# Designing a nanobody against a bacterial sugar isomerase

The target is bacterial TDP-4-oxo-6-deoxy-alpha-D-glucose-3,4-oxoisomerase: MRGGHAFKEQREFIVALSGSFNVFVDDGIHKQSFSLNRSYYGLYIPCGLWRQMENFSTNALALVLSSTKFIESDYIRDYNAFLKYRREYEKQHI

The starting binder is a 120-residue nanobody (VHH): QVQLQESGGGLVQAGGSLRLSCAASGRTSSLSKMAWFRQTPGKEREFVAAIYPKVDETLYADSVKGRLTISRGNAKNTVSLQMNVLKPDDTAVYYCAARERPFSLRMKYWGQGTQVTVSS

The site spans a target helix carrying R86, E90 and K91, the tail residues H93 and I94, and a loop around D27, I29 and H30 with its flanking strands. The binder's CDR1 and CDR2 meet the helix, CDR2 also reaches the loop, and CDR3 stretches from the strands to the tail. Framework residues cover the end of the helix and the tail.

Residues are numbered sequentially along each chain, without an antibody scheme. Structures and outcomes alike are computed rather than measured, with a model's score standing in for binding. Each step mutates the working design, the best so far, and is compared with it.

Step 1. The mutation is T to L at position 58 in CDR2, and predicted affinity is about unchanged. The threonine has no consistent partner, and the leucine only grazes target R87, probably too little burial to matter. The starting sequence remains the working design.

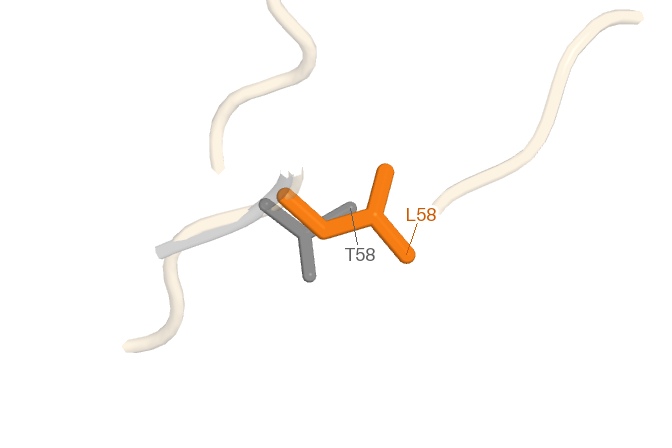
T to L at position 58, with the old side chain gray and the new one orange; target residues, blue in the close-ups, are too distant to be drawn here. Dashes in these pictures mark polar contacts in a single prediction; the description keeps to bonds found in a majority of the models.

Step 2. With F to N at position 103 in CDR3, predicted affinity falls. The phenylalanine lies against target V25, D27, H30, K31, Q32 and L49, and forms a backbone hydrogen bond to D27. The variant cannot be placed reliably on the target. A small polar amide is probably a poor substitute for a ring covering valine and leucine, and F103 stays.

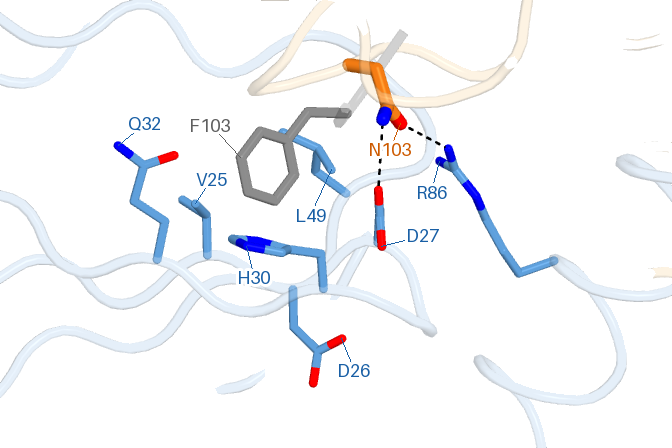
F to N at position 103, with target residues including V25, D27, H30 and L49.

Step 3. Changing E to Y at position 100 in CDR3 leaves the design level by the score. Neither side chain keeps contact with the target, which may be why trading a charge for a ring matters so little. The mutation is dropped.

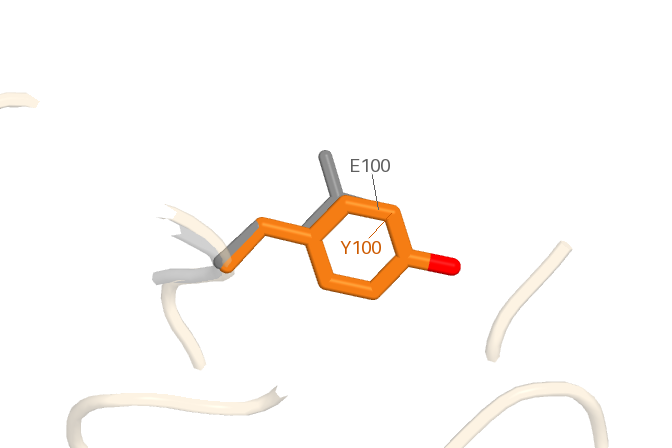
E to Y at position 100, with no target residue near enough to draw.

Step 4. R to D at position 106 in CDR3 leaves predicted affinity about where it was. The arginine rests against target I94, which the shorter aspartate hardly reaches, and binder V55 loses its contact with target H30. These losses carry no evident cost, but with no gain the working design keeps R106.

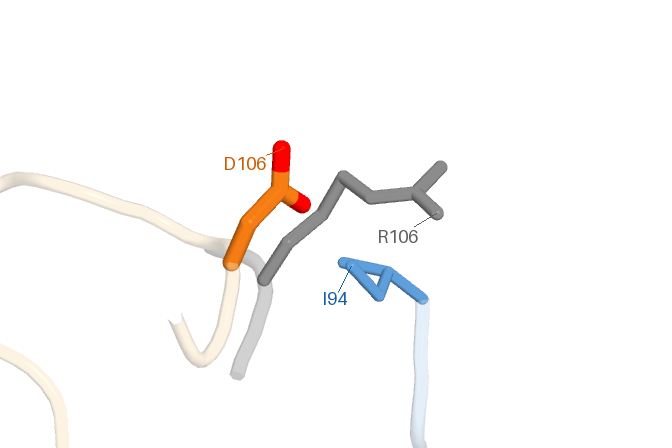
R to D at position 106, beside target I94.

Step 5. Two CDR3 mutations, P to R at position 102 and F to H at position 103, give a design that is inferior by the score. The proline lay against target H30, next to the broad patch under the phenylalanine, and the variant has no dependable pose. Losing the proline's rigidity or the ring's hydrophobicity could each be responsible. Neither mutation is kept.

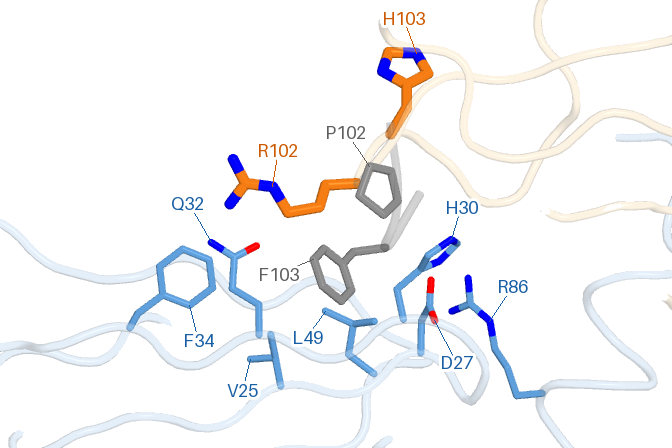
P to R at position 102 and F to H at position 103, laid onto the earlier design's pose near target V25, H30, Q32 and L49.

Step 6. On changing Y to R at position 52 in CDR2, predicted affinity falls sharply. The tyrosine presses against target I29 and E90 and hydrogen-bonds to E90. Arginine could in principle pair with that glutamate, yet no convincing complex emerges. This suggests that opposite charge cannot replace the fit of the ring and its hydroxyl, and Y52 stays.

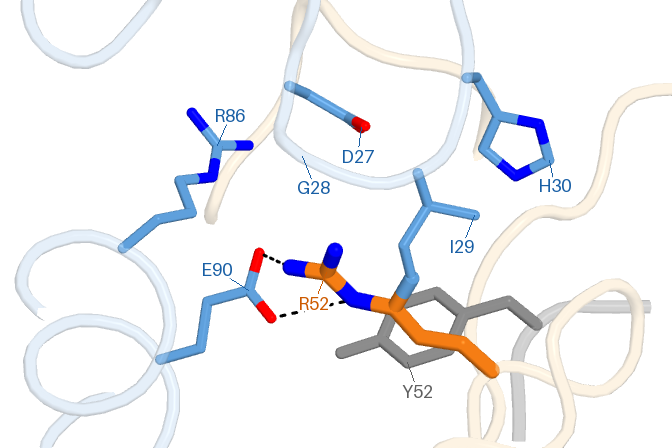
Y to R at position 52, with target residues including I29, H30, R86 and E90.

Step 7. The mutation is M to I at position 107 in CDR3, and predicted affinity rises. The methionine shares a backbone-to-backbone hydrogen bond with target I94, whereas the isoleucine has no lasting contact, so its own contacts do not explain the gain. A beta-branched residue may favor a different loop conformation. I107 enters the working design.

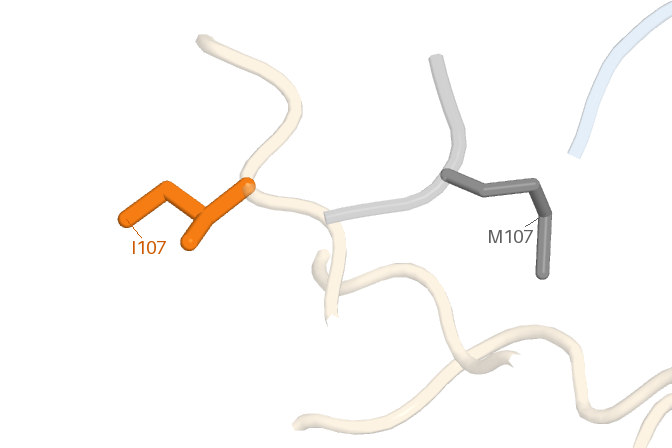
M to I at position 107, with the old binder laid onto the new pose and no target residue in range.

Step 8. S to D at position 32 in CDR1, together with R to N at position 101 in CDR3, makes no clear difference to the score. The serine only brushes target H30, while the aspartate settles against it but brings negative charge near target D27. Binder R99 gains a salt bridge to D27, and position 101 has no regular partner in either form. Gains and repulsion may cancel, and both mutations are set aside.

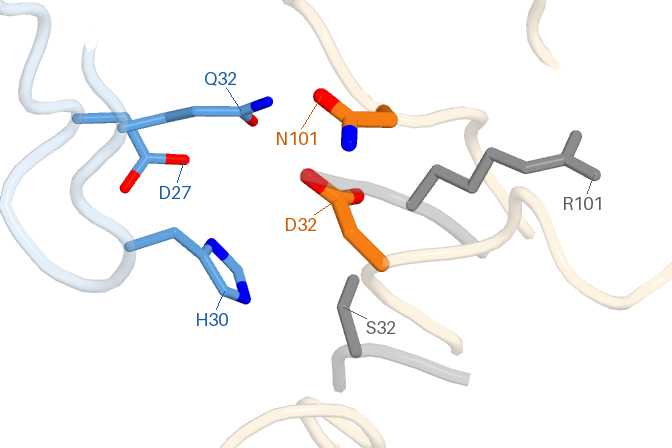
S to D at position 32 and R to N at position 101, with target D27, H30 and Q32.

Step 9. Pairing K to R at position 33 in CDR1 with V to T at position 55 in CDR2 makes predicted affinity fall. The arginine reproduces the lysine's contacts with the target: a salt bridge to E90, hydrogen bonds to the backbone of E90 and H93, and packing against I94. The threonine gives up the valine's light touch on target I29 and H30, and binder Y52 stops packing against E90. Either mutation could be at fault, and neither is carried forward.

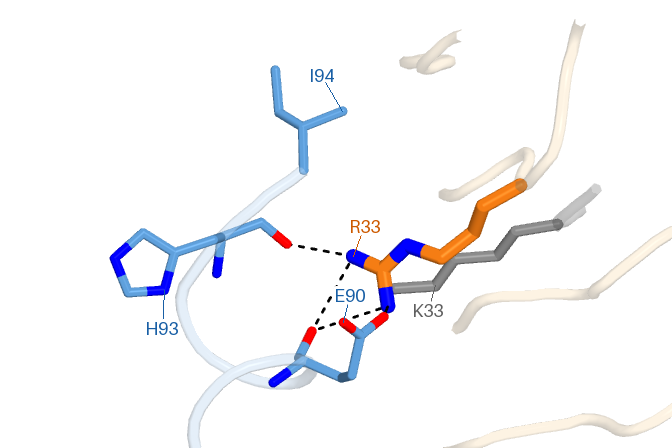
K to R at position 33, with target E90, H93 and I94.

Step 10. L to Y at position 59 in CDR2 is inferior by the score. The leucine lies along the target helix at R87, E90 and K91, and the tyrosine keeps only R87 and K91. Binder R99 and P102 gain contacts with target D27, evidently without compensating. The rigid ring may fit this helical surface less well, and L59 stays.

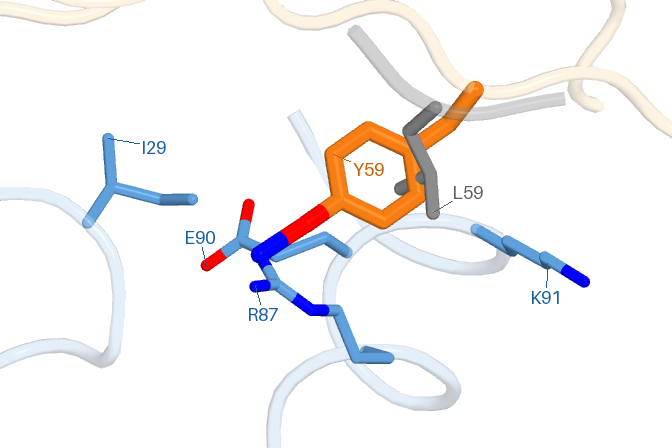
L to Y at position 59, with target I29, R87, E90 and K91.

Step 11. With A to Y at position 35 in CDR1, predicted affinity falls steeply. The alanine just reaches target I94, and the variant finds no reliable binding position. A likely reason is that the large ring fills space needed by the target's last residue. The working design keeps A35.

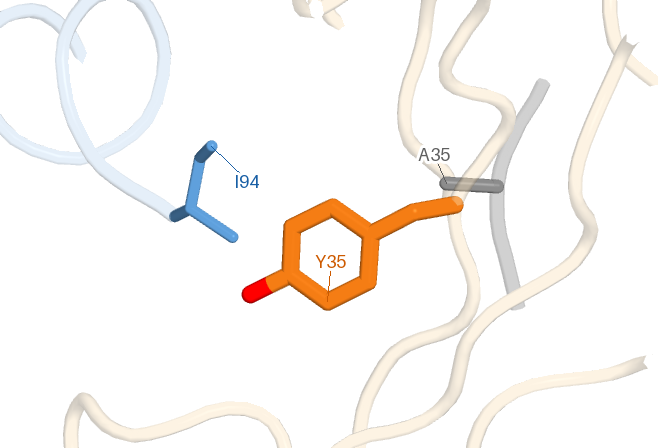
A to Y at position 35, beside target I94.

Step 12. L to M at position 59 is superior by the score. The methionine retains the leucine's contacts with target E90 and K91 and lets go of R87, whereas tyrosine kept R87 and lost E90. The comparison suggests that packing along E90 matters more, and that a flexible, unbranched chain suits it. M59 joins I107 in the working design.

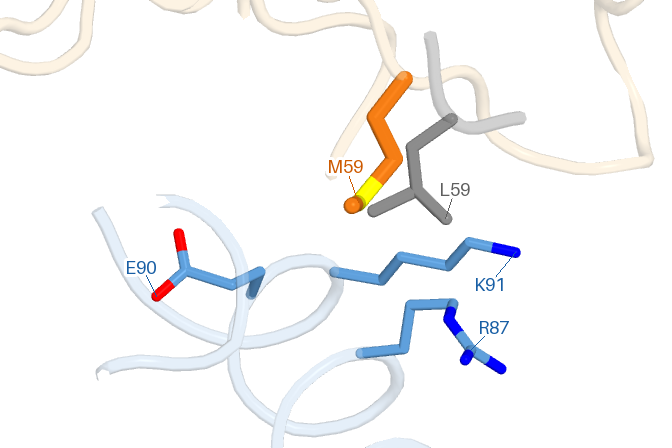
L to M at position 59, with target R87, E90 and K91.

Step 13. When F to E at position 103 is combined with R to L at position 106, predicted affinity falls. In the working design, F103 covers target V25, D26, D27, H30, K31, Q32, F34 and L49, of which the glutamate keeps only F34. Binder P102 also leaves target H30. The leucine preserves the arginine's contact with target P46 and removes a positive charge near target R86. Loss of the ring is the likelier cause, given step 2, though this pair cannot establish it. Both mutations are discarded.

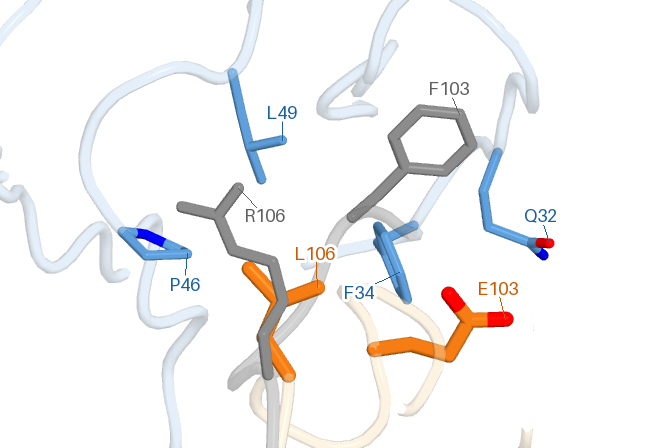
F to E at position 103 and R to L at position 106, with the old binder laid onto the new pose near target Q32, F34, P46 and L49.

Step 14. The mutations are E to K at position 57 in CDR2 and R to G at position 101 in CDR3, and predicted affinity rises. The lysine lightly touches target I29, where the glutamate had no stable contact, and position 101 has none before or after. So little new contact hardly explains the result. Altered charge or a more flexible CDR3 may contribute, but neither mutation is isolated. Both are carried forward.

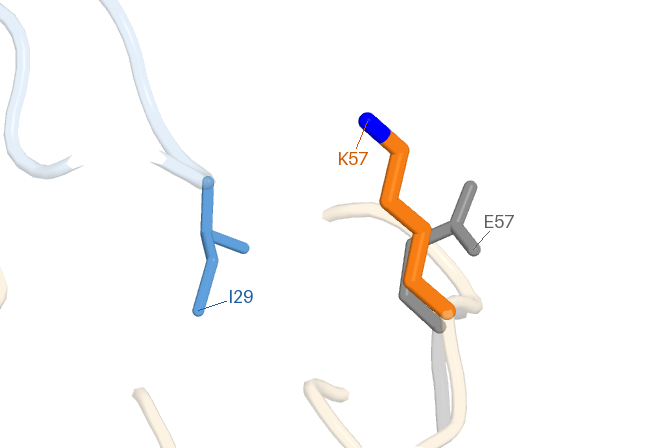
E to K at position 57, beside target I29.

Step 15. Y to R at position 52, now in the updated working design, is far inferior by the score. The tyrosine still contacts target I29 and hydrogen-bonds to E90, and the arginine variant again lacks a trustworthy pose. The accumulated mutations do not appear to relieve the dependence on Y52, which is retained.

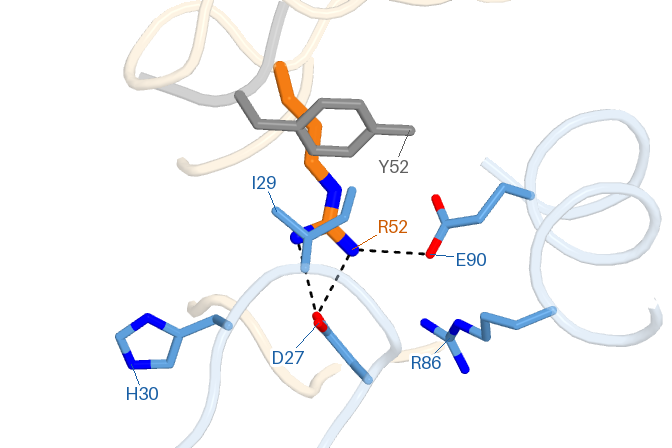
Y to R at position 52, with target D27, I29, H30, R86 and E90.

Step 16. After F to Y at position 103, predicted affinity falls. The ring keeps target V25, F34 and L49, gains L43 and Y44, and hydrogen-bonds to the Y44 backbone, but it leaves D26, D27, H30, K31 and Q32. Satisfying the added hydroxyl may draw the ring away from the target loop, at a cost the new bond does not repay. F103 stays.

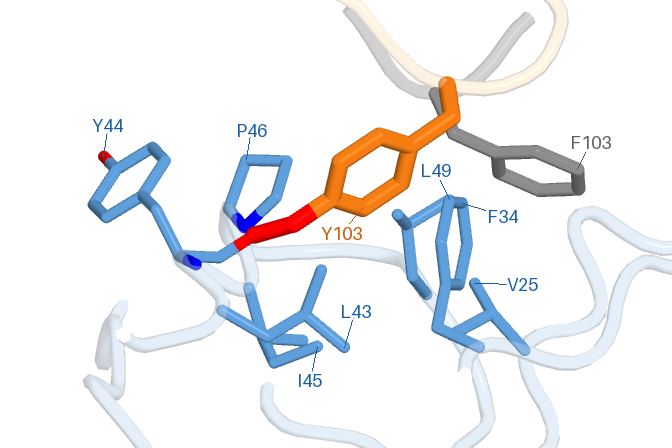
F to Y at position 103, with target residues including V25, F34, Y44 and L49.

Step 17. Y to H at position 52 brings a large fall in predicted affinity. No reliable complex is found once the tyrosine's contacts with target I29 and E90 are removed. Histidine is aromatic and can form hydrogen bonds, but it may be too short and polar to serve both partners. The mutation is rejected.

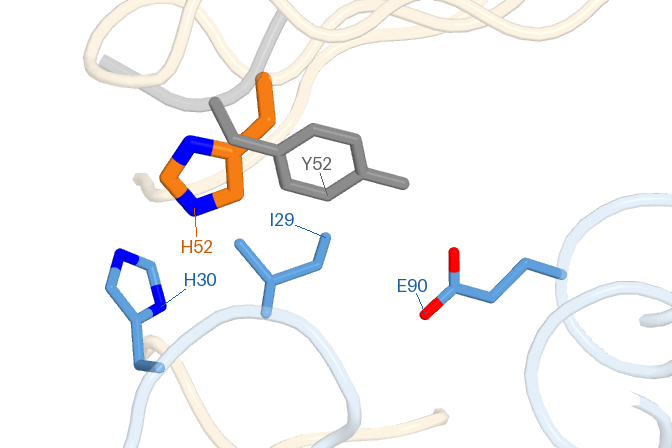
Y to H at position 52, with target I29, H30 and E90.

Step 18. Y to T at position 52 with F to Y at position 103 gives a design far inferior by the score. Both the ring at target I29 and E90 and the ring over target V25, F34 and L49 are altered, and the binding position becomes uncertain. Y103 alone caused a smaller fall and still had a defined pose, so the short threonine probably adds damage of its own. Neither is kept.

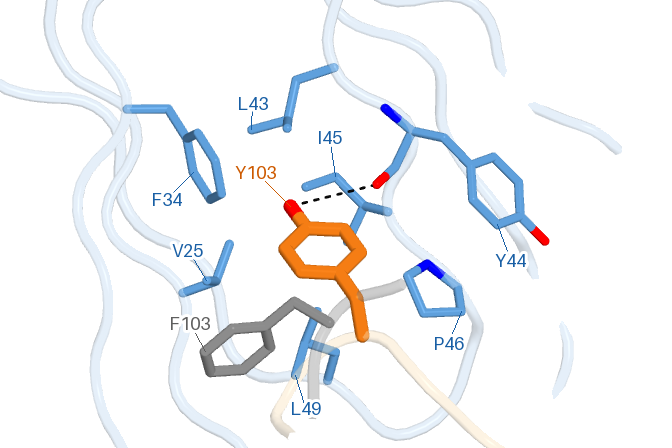
F to Y at position 103, with target V25, F34, L43, Y44 and L49 among the residues drawn.

Step 19. With A to I at position 98 in CDR3, predicted affinity rises. Both residues only skim target I94, and the differences appear elsewhere. Binder K54 gains target H30, binder S104 gains target Y44, and binder R99 forms a salt bridge to target D27 while losing its hydrogen bond to the I94 backbone. Binder P102 and F103 lose target H30 and D26, respectively. The larger side chain may help by repositioning CDR3, since the same salt bridge appeared without a net gain in steps 8 and 10. I98 is kept.

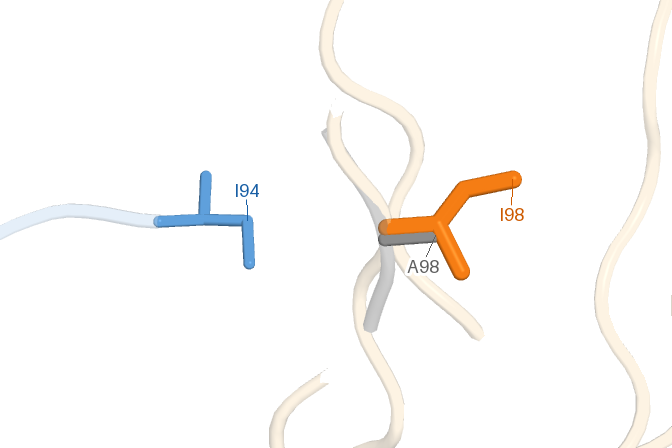
A to I at position 98, beside target I94.

The best design overall carries E to K at position 57, L to M at position 59, A to I at position 98, R to G at position 101 and M to I at position 107. It is far superior to the start by the score, and its interface is predicted with confidence.

Its sequence is: QVQLQESGGGLVQAGGSLRLSCAASGRTSSLSKMAWFRQTPGKEREFVAAIYPKVDKTMYADSVKGRLTISRGNAKNTVSLQMNVLKPDDTAVYYCAIREGPFSLRIKYWGQGTQVTVSS

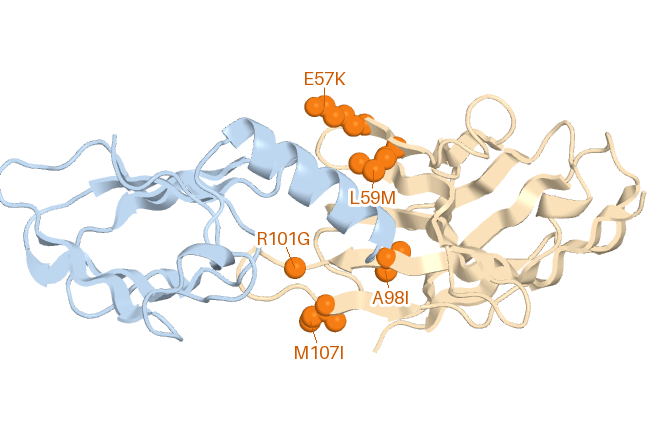
The whole final complex, with the target pale blue, the binder pale orange and the side chains that differ from the start as orange spheres.

The predictions favor a binder built around two aromatic residues. Position 52 calls for tyrosine, which lies against target I29 and H30 and hydrogen-bonds to E90. Position 103 calls for phenylalanine, whose nonpolar ring spans target V25, F34, L49 and the adjoining loop. Every variant that replaces either is inferior by the score.

Around these rings, the final model places positive side chains against the target's acids: binder K33 and R99 pair with E90, and binder R99 and R106 with D27. Their individual worth is less certain, since reversing the charge at position 106 was neutral in the starting design. Target I94 is surrounded by binder residues including F37, A97 and W110, and nearby position 35 favors a small side chain. Position 59 favors a flexible methionine along target E90 and K91. Isoleucines at positions 98 and 107, and K57 and G101 as a pair, are favored despite little direct contact, possibly through their effect on loop shape.

The predictions argue against arginine or shorter polar residues at position 52, added polarity at position 103, and a bulky tyrosine at position 35 or 59.